User: What surface does this antibody Fv cover on its target, a halobacterial output domain-containing protein from Halopelagius?

Target: MNSPNENSNYRPSVAVVEHVAEHLDSDPLALKPLSNAIDPDVLDTFAETGSVAPDSELRFSYLGCDVVVFGDGRVQLSQADDAGDSSDRDE

Starting Fv: VH: EVQLQQSGAELVKPGASVKISCKASGYTFTNYIMNWVKQSRGKSLEWIGYILPLIDYTNYNQRFKGKATLTVDKSSSTAYIQLNSLTSEDSAVYYCARSRYDNPSYMDYWGQGTSVTVSS VL: DIVMTQTTSSLSASLGDRVTISCRASQDIDGYLNWYQQKPDGTVKLLLYYADSLASGVPSRFSGSGSGTDYSLTISNLEPEDIATYYCQQSDYRPPTFGGGTKLEIK

Modelled complex:
Amino acid sequence: MNSPNENSNYRPSVAVVEHVAEHLDSDPLALKPLSNAIDPDVLDTFAETGSVAPDSELRFSYLGCDVVVFGDGRVQLSQADDAGDSSDRDE
Amino acid sequence: EVQLQQSGAELVKPGASVKISCKASGYTFTNYIMNWVKQSRGKSLEWIGYILPLIDYTNYNQRFKGKATLTVDKSSSTAYIQLNSLTSEDSAVYYCARSRYDNPSYMDYWGQGTSVTVSS
Amino acid sequence: DIVMTQTTSSLSASLGDRVTISCRASQDIDGYLNWYQQKPDGTVKLLLYYADSLASGVPSRFSGSGSGTDYSLTISNLEPEDIATYYCQQSDYRPPTFGGGTKLEIK
């Protein structure tokens, strides 16, 4: 697992695009828009509300990557061999 | 099973307000977007907006700003739409509909609809 | 807003027929098109998403196709429970918008 970007100047929506672009060895500007997978304002609001615990998780798929955004703004990518066991169907 | 149960039909006078409920069951309420959709008699469906209960985040169709207010009660897994200053143009069936985060625009489960009739 | 056009407002067919319902977007929506079925009692169900992906529990006699601005829903082997109004809806641009609907009737 690559280390998440922990720079506090990043917004999670920007960090997601950058992490996925690096994983795919692609130009961030060449990727399909993040808005096709999730509203970027939802991601940034999730991390900025202060009402969720720092370890709270928001999970979604973007360009074949399983993405986790934490309440403190950290972004992590899960690999495909890890996918699906954390699905929202286990609610 | 996922279920969205809406409150009953409303017959109201012009100028009044109405609040419609949508009680969710069979899933973790806070992890899904709740949409609201209007269908006027003889017309198509119009998206009003959505709310994400986890963070009380709302997004409205500009055409419904000032007319509709979306809220939730997380403890009862219930979403609400309040419609203000009702006119005959607000007579319609109102639906709640659930979406996942990763495609909030497609609505995989719908409530049964609530008819609102505004009559003078 | 993106205008979604279903030119045919009403369609009559016989049981066992294959029917096709068309939907046109006012601009390219890159396959982000959904189909919903509304029964006469007002209940609404998702049939297809992303143009051609079948929603859970929907019979395989329903299928979708299209790209760009032009999309269609096909029902093969029409059955009595298929009497409904069918709406397309784009999910590429905010606000999501619906077509005017196509009412399917049995001859």

Advisor: It covers a partly helical stretch and a nearby strand. Target Asp39 meets heavy-chain (HC) Tyr50 and light-chain (LC) Arg94, numbering each chain sequentially. HC Leu54, Ile55 and Tyr57 lie along the target helix bearing Asp41, Val42, Thr45 and Phe46, while HC Tyr101 and Asp102 reach target Ile38, Leu58 and Phe60. All structures and outcomes here are predictions, with no measurements behind them. Each trial builds on the baseline, the best design so far.

User: What happens to affinity with HC Asn31Glu?

Advisor: Predicted affinity falls. This CDR-H1 asparagine has no stable target contact, and the variant cannot be placed reliably, so contacts don't explain the loss.

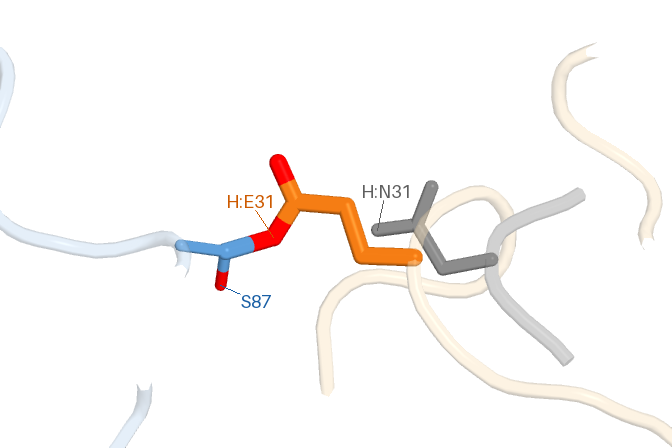
HC Asn31Glu near target Ser87, with the old side chain gray, the new one orange and target residues blue. In every panel, a dashed line is a polar contact in that particular model; the text goes by what most predictions agree on, which may be fewer bonds.

User: Is binding impaired by HC Tyr57Ile + HC Tyr101Phe + LC Arg94Phe?

Advisor: Yes, predicted binding is impaired. In the baseline, HC Tyr57 rests on the target helix, HC Tyr101 on target Ile38 and Leu58, and LC Arg94 pairs with target Asp39. Phenylalanine cannot keep that salt bridge, but the variant's pose is uncertain and no single change can be blamed.

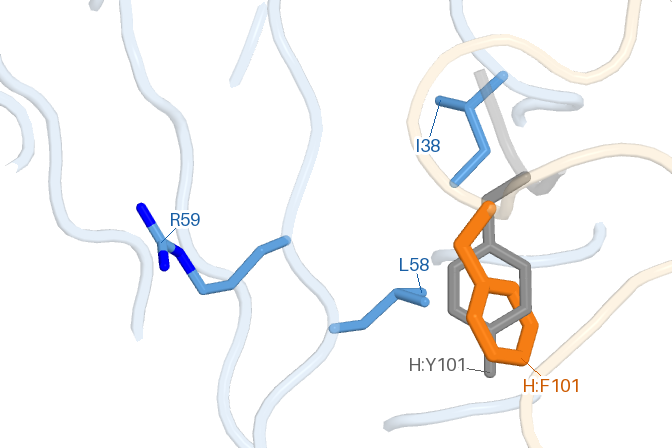
HC Tyr101Phe with target Ile38, Leu58 and Arg59.

User: Would HC Leu54Trp be preferred over the baseline?

Advisor: No, the baseline is predicted to bind better. Its CDR-H2 leucine sits against target Phe46. The tryptophan variant has no dependable pose, leaving the cause open.

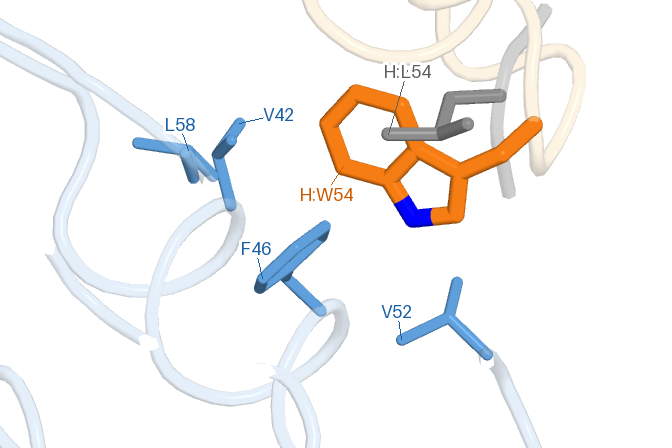
HC Leu54Trp with target Val42, Phe46, Val52 and Leu58.

User: So if I introduce LC Asp92Tyr, does binding go down?

Advisor: No, predicted binding goes up. The CDR-L3 aspartate only grazes target Asn36, whereas tyrosine lies against it and forms a hydrogen bond. The larger side chain probably supplies missing reach. This change joins the baseline.

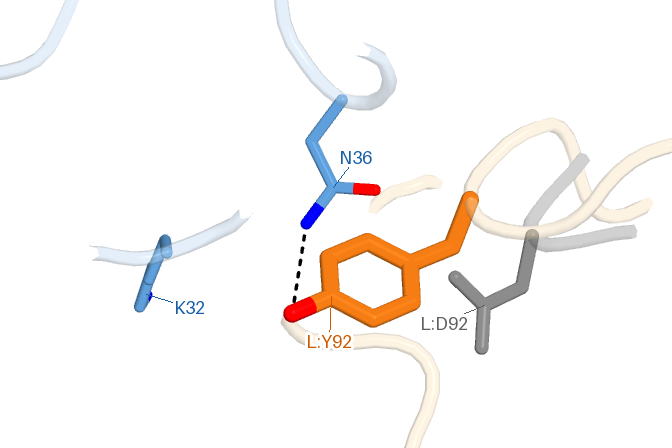
LC Asp92Tyr with target Lys32 and Asn36.

User: What does HC Ile33Phe do to affinity?

Advisor: Modelled affinity rises, and the change is kept. Isoleucine makes no lasting contact from this CDR-H1 position, but phenylalanine reaches target Val42. That hydrophobic contact apparently outweighs two lost hydrogen bonds, from HC Asn59 to target Asp39 and between the backbones of HC Asn103 and target Ala37.

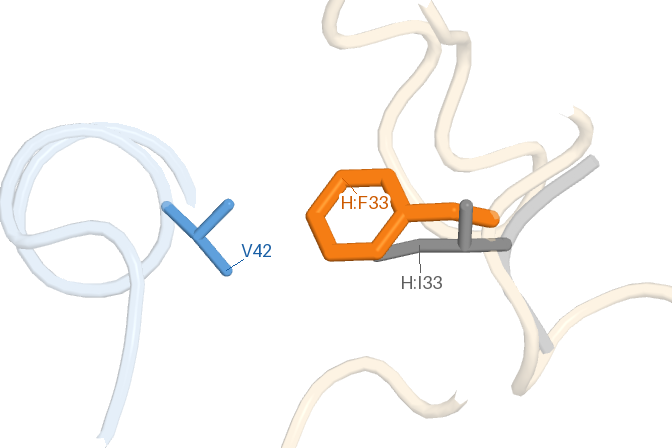
HC Ile33Phe with target Val42.

User: Does HC Ile55His impair binding?

Advisor: Yes, severely, in the prediction. The CDR-H2 isoleucine nestles against target Val42, Thr45 and Phe46, and with histidine no reliable pose emerges. A polar ring probably suits this largely hydrophobic helix face poorly.

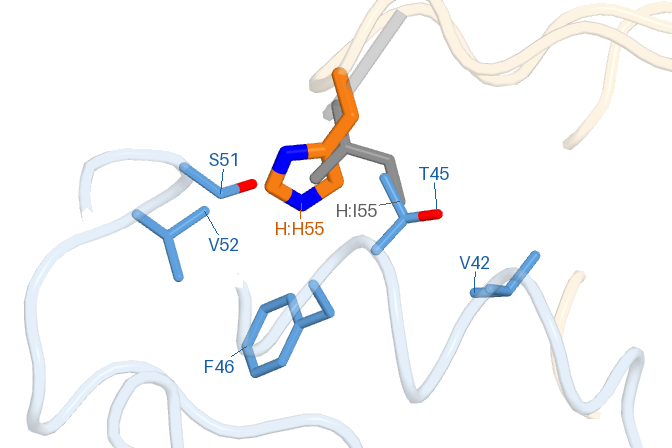
HC Ile55His, overlaid on the baseline pose, with target Val42, Thr45 and Phe46.

User: Would HC Phe33Arg + HC Tyr50Val + LC Tyr92Phe beat the baseline?

Advisor: No, the baseline is expected to bind far better. The replaced residues contact target Val42, Asp39 and Asn36, respectively, and the variant has no trustworthy pose. A charge beside target Val42 or a missing hydrogen bond to target Asp39 could hurt, but the effects aren't separated.

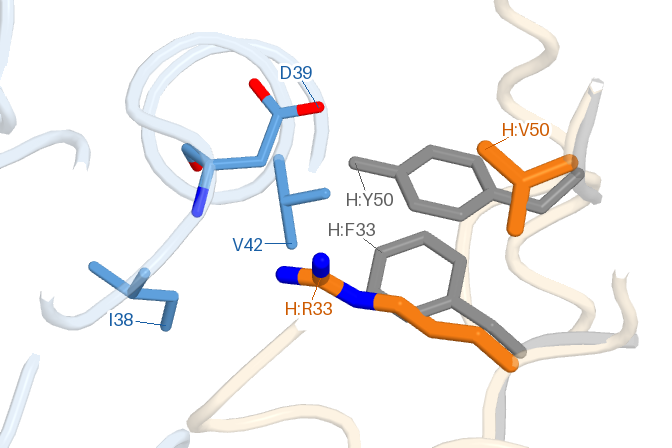
HC Phe33Arg + HC Tyr50Val, overlaid on the baseline pose, with target Ile38, Asp39 and Val42.

User: If I introduce HC Asn59Lys, does binding drop?

Advisor: No, computed binding improves. The CDR-H2 asparagine now only brushes target Asp39, while lysine forms salt bridges with both Asp39 and Asp41. LC Arg94 loses its own bridge to target Asp39, but engaging both carboxylates seems worth the trade. The lysine carries forward.

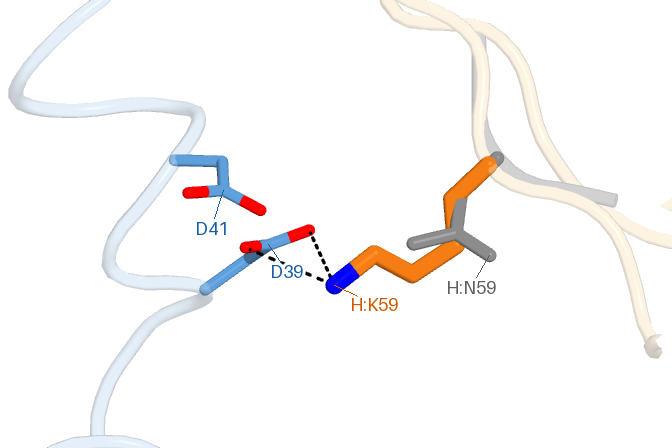
HC Asn59Lys with target Asp39 and Asp41.

User: What happens to affinity with HC Thr28Asp?

Advisor: Predicted affinity holds about steady. Neither residue engages the target consistently from this CDR-H1 position, and the baseline keeps threonine.

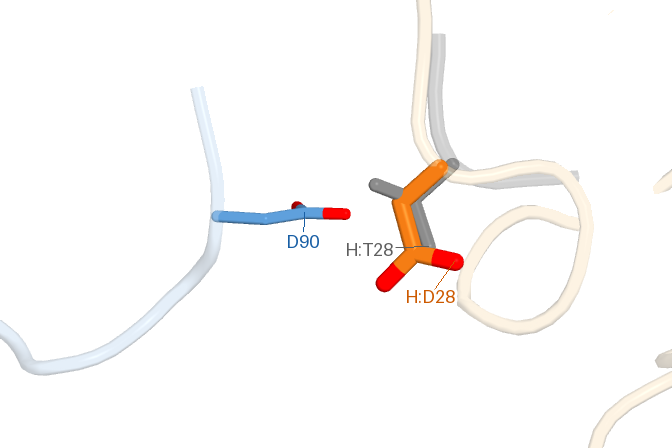
HC Thr28Asp with target Asp90.

User: Is binding impaired by HC Asn31Glu on the current baseline?

Advisor: No, predicted binding is preserved, though the change isn't adopted. Neither side chain holds a target contact. The same change hurts the starting design, so the remodelled interface may be more tolerant.

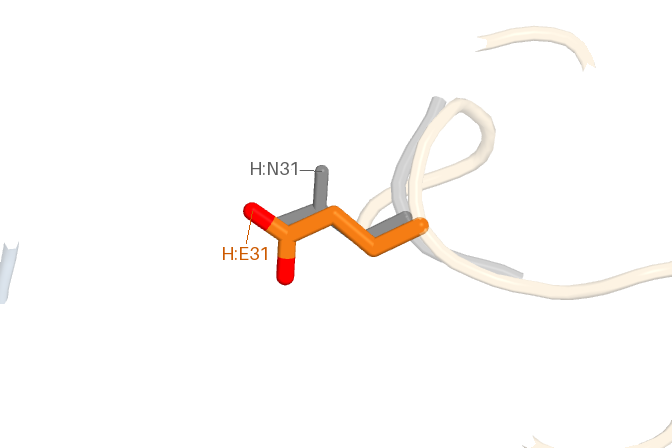
HC Asn31Glu, with no target residue close enough to draw.

User: Would HC Leu54Trp be preferred on this baseline?

Advisor: No, neither is predicted to bind better, so leucine stays. Tryptophan retains the contact with target Phe46 and adds Leu58, while HC Pro104 meets target Ile38. The ring is accommodated here, but extra contacts bring no clear benefit.

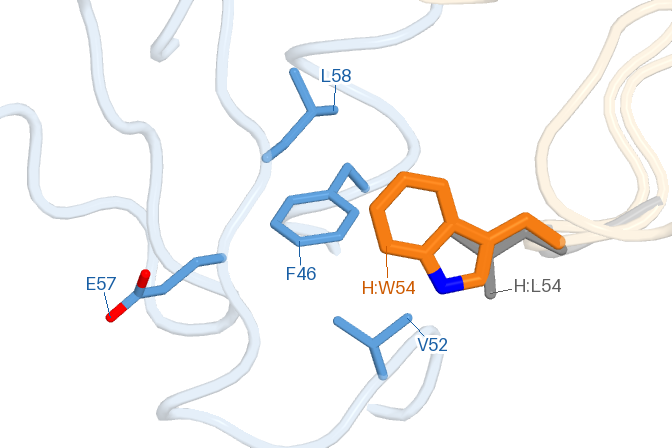
HC Leu54Trp with target Phe46, Val52, Glu57 and Leu58.

User: So with HC Lys59Phe + HC Asp102Leu + LC Arg94Val, does binding go down?

Advisor: Yes, predicted binding drops sharply. In the baseline, HC Lys59 bridges target Asp39 and Asp41, HC Asp102 touches target Phe60, and LC Arg94 lies against target Asp39 while hydrogen-bonding to the Ser35 backbone. Removing two positive charges beside the acidic patch is a plausible cause, though the changes come together and the variant's placement is unresolved.

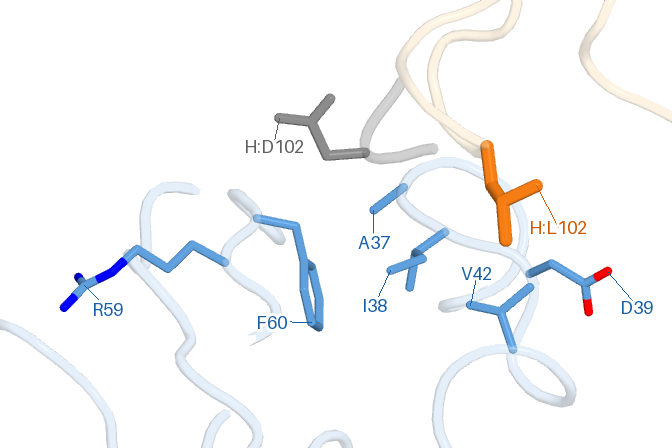
HC Asp102Leu, overlaid on the baseline pose, with target Ile38, Arg59 and Phe60.

User: How does affinity respond to HC Tyr50Arg?

Advisor: Computed affinity falls. The CDR-H2 tyrosine's hydrogen bond to target Asp39 becomes a salt bridge, and LC Arg94 regains its bridge there, but HC Lys59 loses its bridges to target Asp39 and Asp41. The positive side chains seem to compete for one carboxylate.

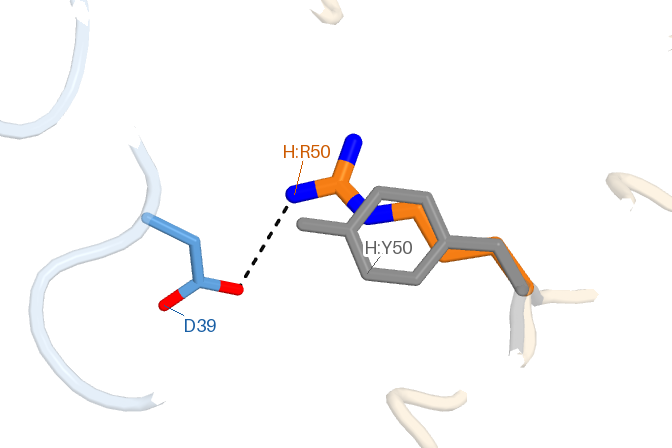
HC Tyr50Arg with target Asp39.

User: Is binding impaired by HC Tyr101Phe alone?

Advisor: Yes, modelled binding is impaired. The CDR-H3 ring still rests on target Ile38 and Leu58, but the hydrogen bond to the target's Arg59 backbone disappears and the pose shifts. The hydroxyl probably anchors the loop to the strand.

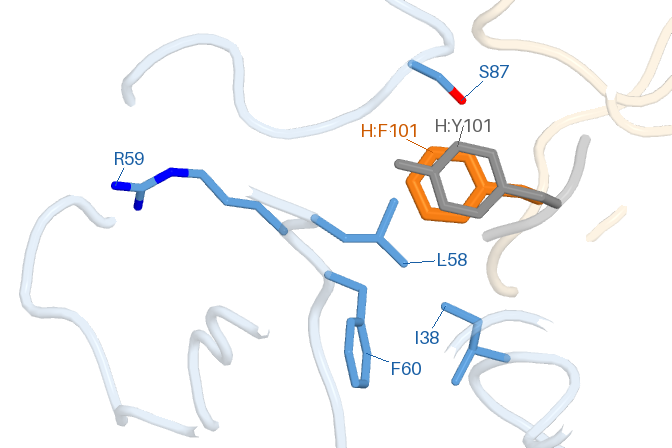
HC Tyr101Phe with target Ile38, Leu58, Arg59 and Phe60.

User: Would HC Tyr57Phe be preferred over the baseline?

Advisor: No, they are predicted to bind about equally, and tyrosine stays. Phenylalanine gives up a hydrogen bond to target Asp39 but still covers Asp39, Asp41, Val42 and Thr45. This hydroxyl looks dispensable, perhaps because that aspartate has other partners.

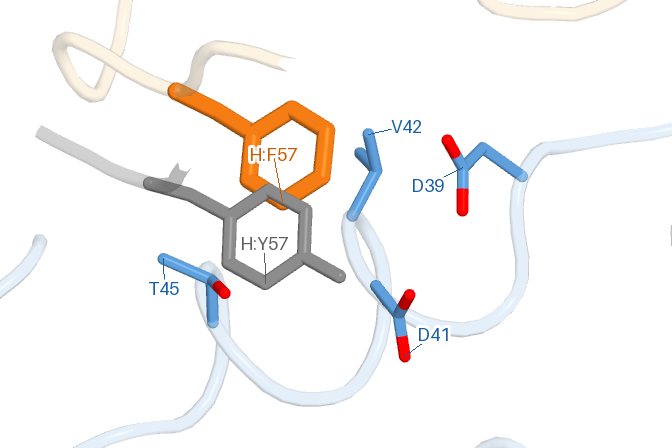
HC Tyr57Phe with target Asp39, Asp41, Val42 and Thr45.

User: If I introduce HC Tyr101Phe + HC Asp102Met + LC Asp30Ala, does binding go down?

Advisor: Yes, predicted binding drops steeply. Methionine keeps the contact with target Phe60, but HC Phe101 lacks the bond to the target's Arg59 backbone, and the CDR-L1 alanine loses a salt bridge to target Lys32. The pose shifts, parting HC Ile55 from target Val42 and LC Tyr92 from target Asn36. New contacts, including salt bridges from HC Arg100 to target Asp88 and LC Arg94 to target Asp39, don't compensate. HC Tyr101Phe alone costs less, so one or both other changes probably contribute.

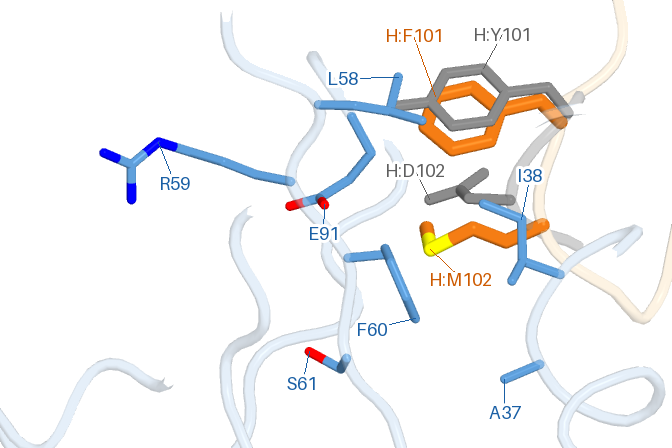
HC Tyr101Phe + HC Asp102Met with target Ile38, Leu58, Arg59, Phe60 and Glu91.

User: What happens to affinity with HC Lys59Gln?

Advisor: Predicted affinity falls. Glutamine offers a hydrogen bond to target Asp39 in place of salt bridges to Asp39 and Asp41. Since asparagine also trails lysine, the charge appears to matter.

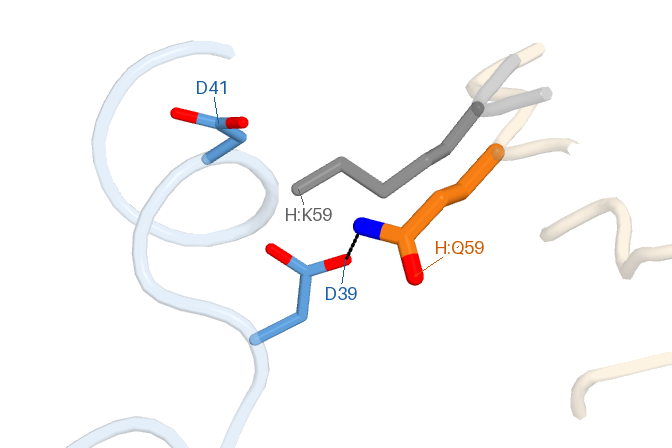
HC Lys59Gln with target Asp39 and Asp41.

User: Is binding impaired by HC Asn103Phe + LC Tyr93Ser + LC Pro96Leu?

Advisor: Not at all; predicted binding is enhanced, and all three are kept. The CDR-H3 asparagine scarcely reaches target Ala37, whereas phenylalanine lies against it and their backbones hydrogen-bond. Neither CDR-L3 position has a persistent target contact before or after. The visible gain is at HC Phe103, but indirect help from the LC changes can't be excluded.

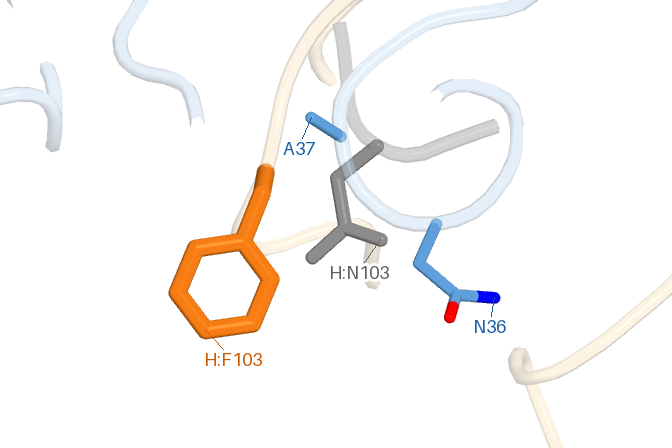
HC Asn103Phe with target Asn36 and Ala37.

User: Which design is best overall?

Advisor: The one carrying HC Ile33Phe + HC Asn59Lys + HC Asn103Phe + LC Asp92Tyr + LC Tyr93Ser + LC Pro96Leu. It is predicted to bind far better than the start, with a confidently modelled interface.

Final Fv: VH: EVQLQQSGAELVKPGASVKISCKASGYTFTNYFMNWVKQSRGKSLEWIGYILPLIDYTKYNQRFKGKATLTVDKSSSTAYIQLNSLTSEDSAVYYCARSRYDFPSYMDYWGQGTSVTVSS VL: DIVMTQTTSSLSASLGDRVTISCRASQDIDGYLNWYQQKPDGTVKLLLYYADSLASGVPSRFSGSGSGTDYSLTISNLEPEDIATYYCQQSYSRPLTFGGGTKLEIK

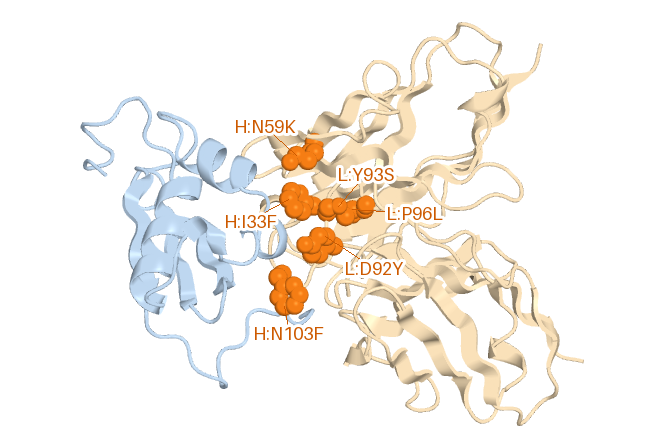
The final complex, with the target pale blue, the binder pale orange and side chains that differ from the start as orange spheres.

User: What does this target want from a binder?

Advisor: The predictions favor hydrophobic cover for target Val42, Thr45 and Phe46, supplied by HC Phe33, Leu52, Leu54, Ile55 and either tyrosine or phenylalanine at HC position 57. For target Asp39 and Asp41, they favor the positive HC Lys59, with neutral HC Tyr50 and LC Arg94 alongside. HC Tyr101 is best left with its hydroxyl for the target's Arg59 backbone. LC Tyr92 suits target Asn36, while HC Phe103 on target Ala37 and LC Asp30 on target Lys32 have support only from combined changes.

They argue against histidine at HC position 55, a neutral residue at HC position 59, a competing arginine at HC position 50, and replacing several established contacts at once. Acidic side chains at HC positions 28 and 31, or tryptophan at HC position 54, offer no predicted gain.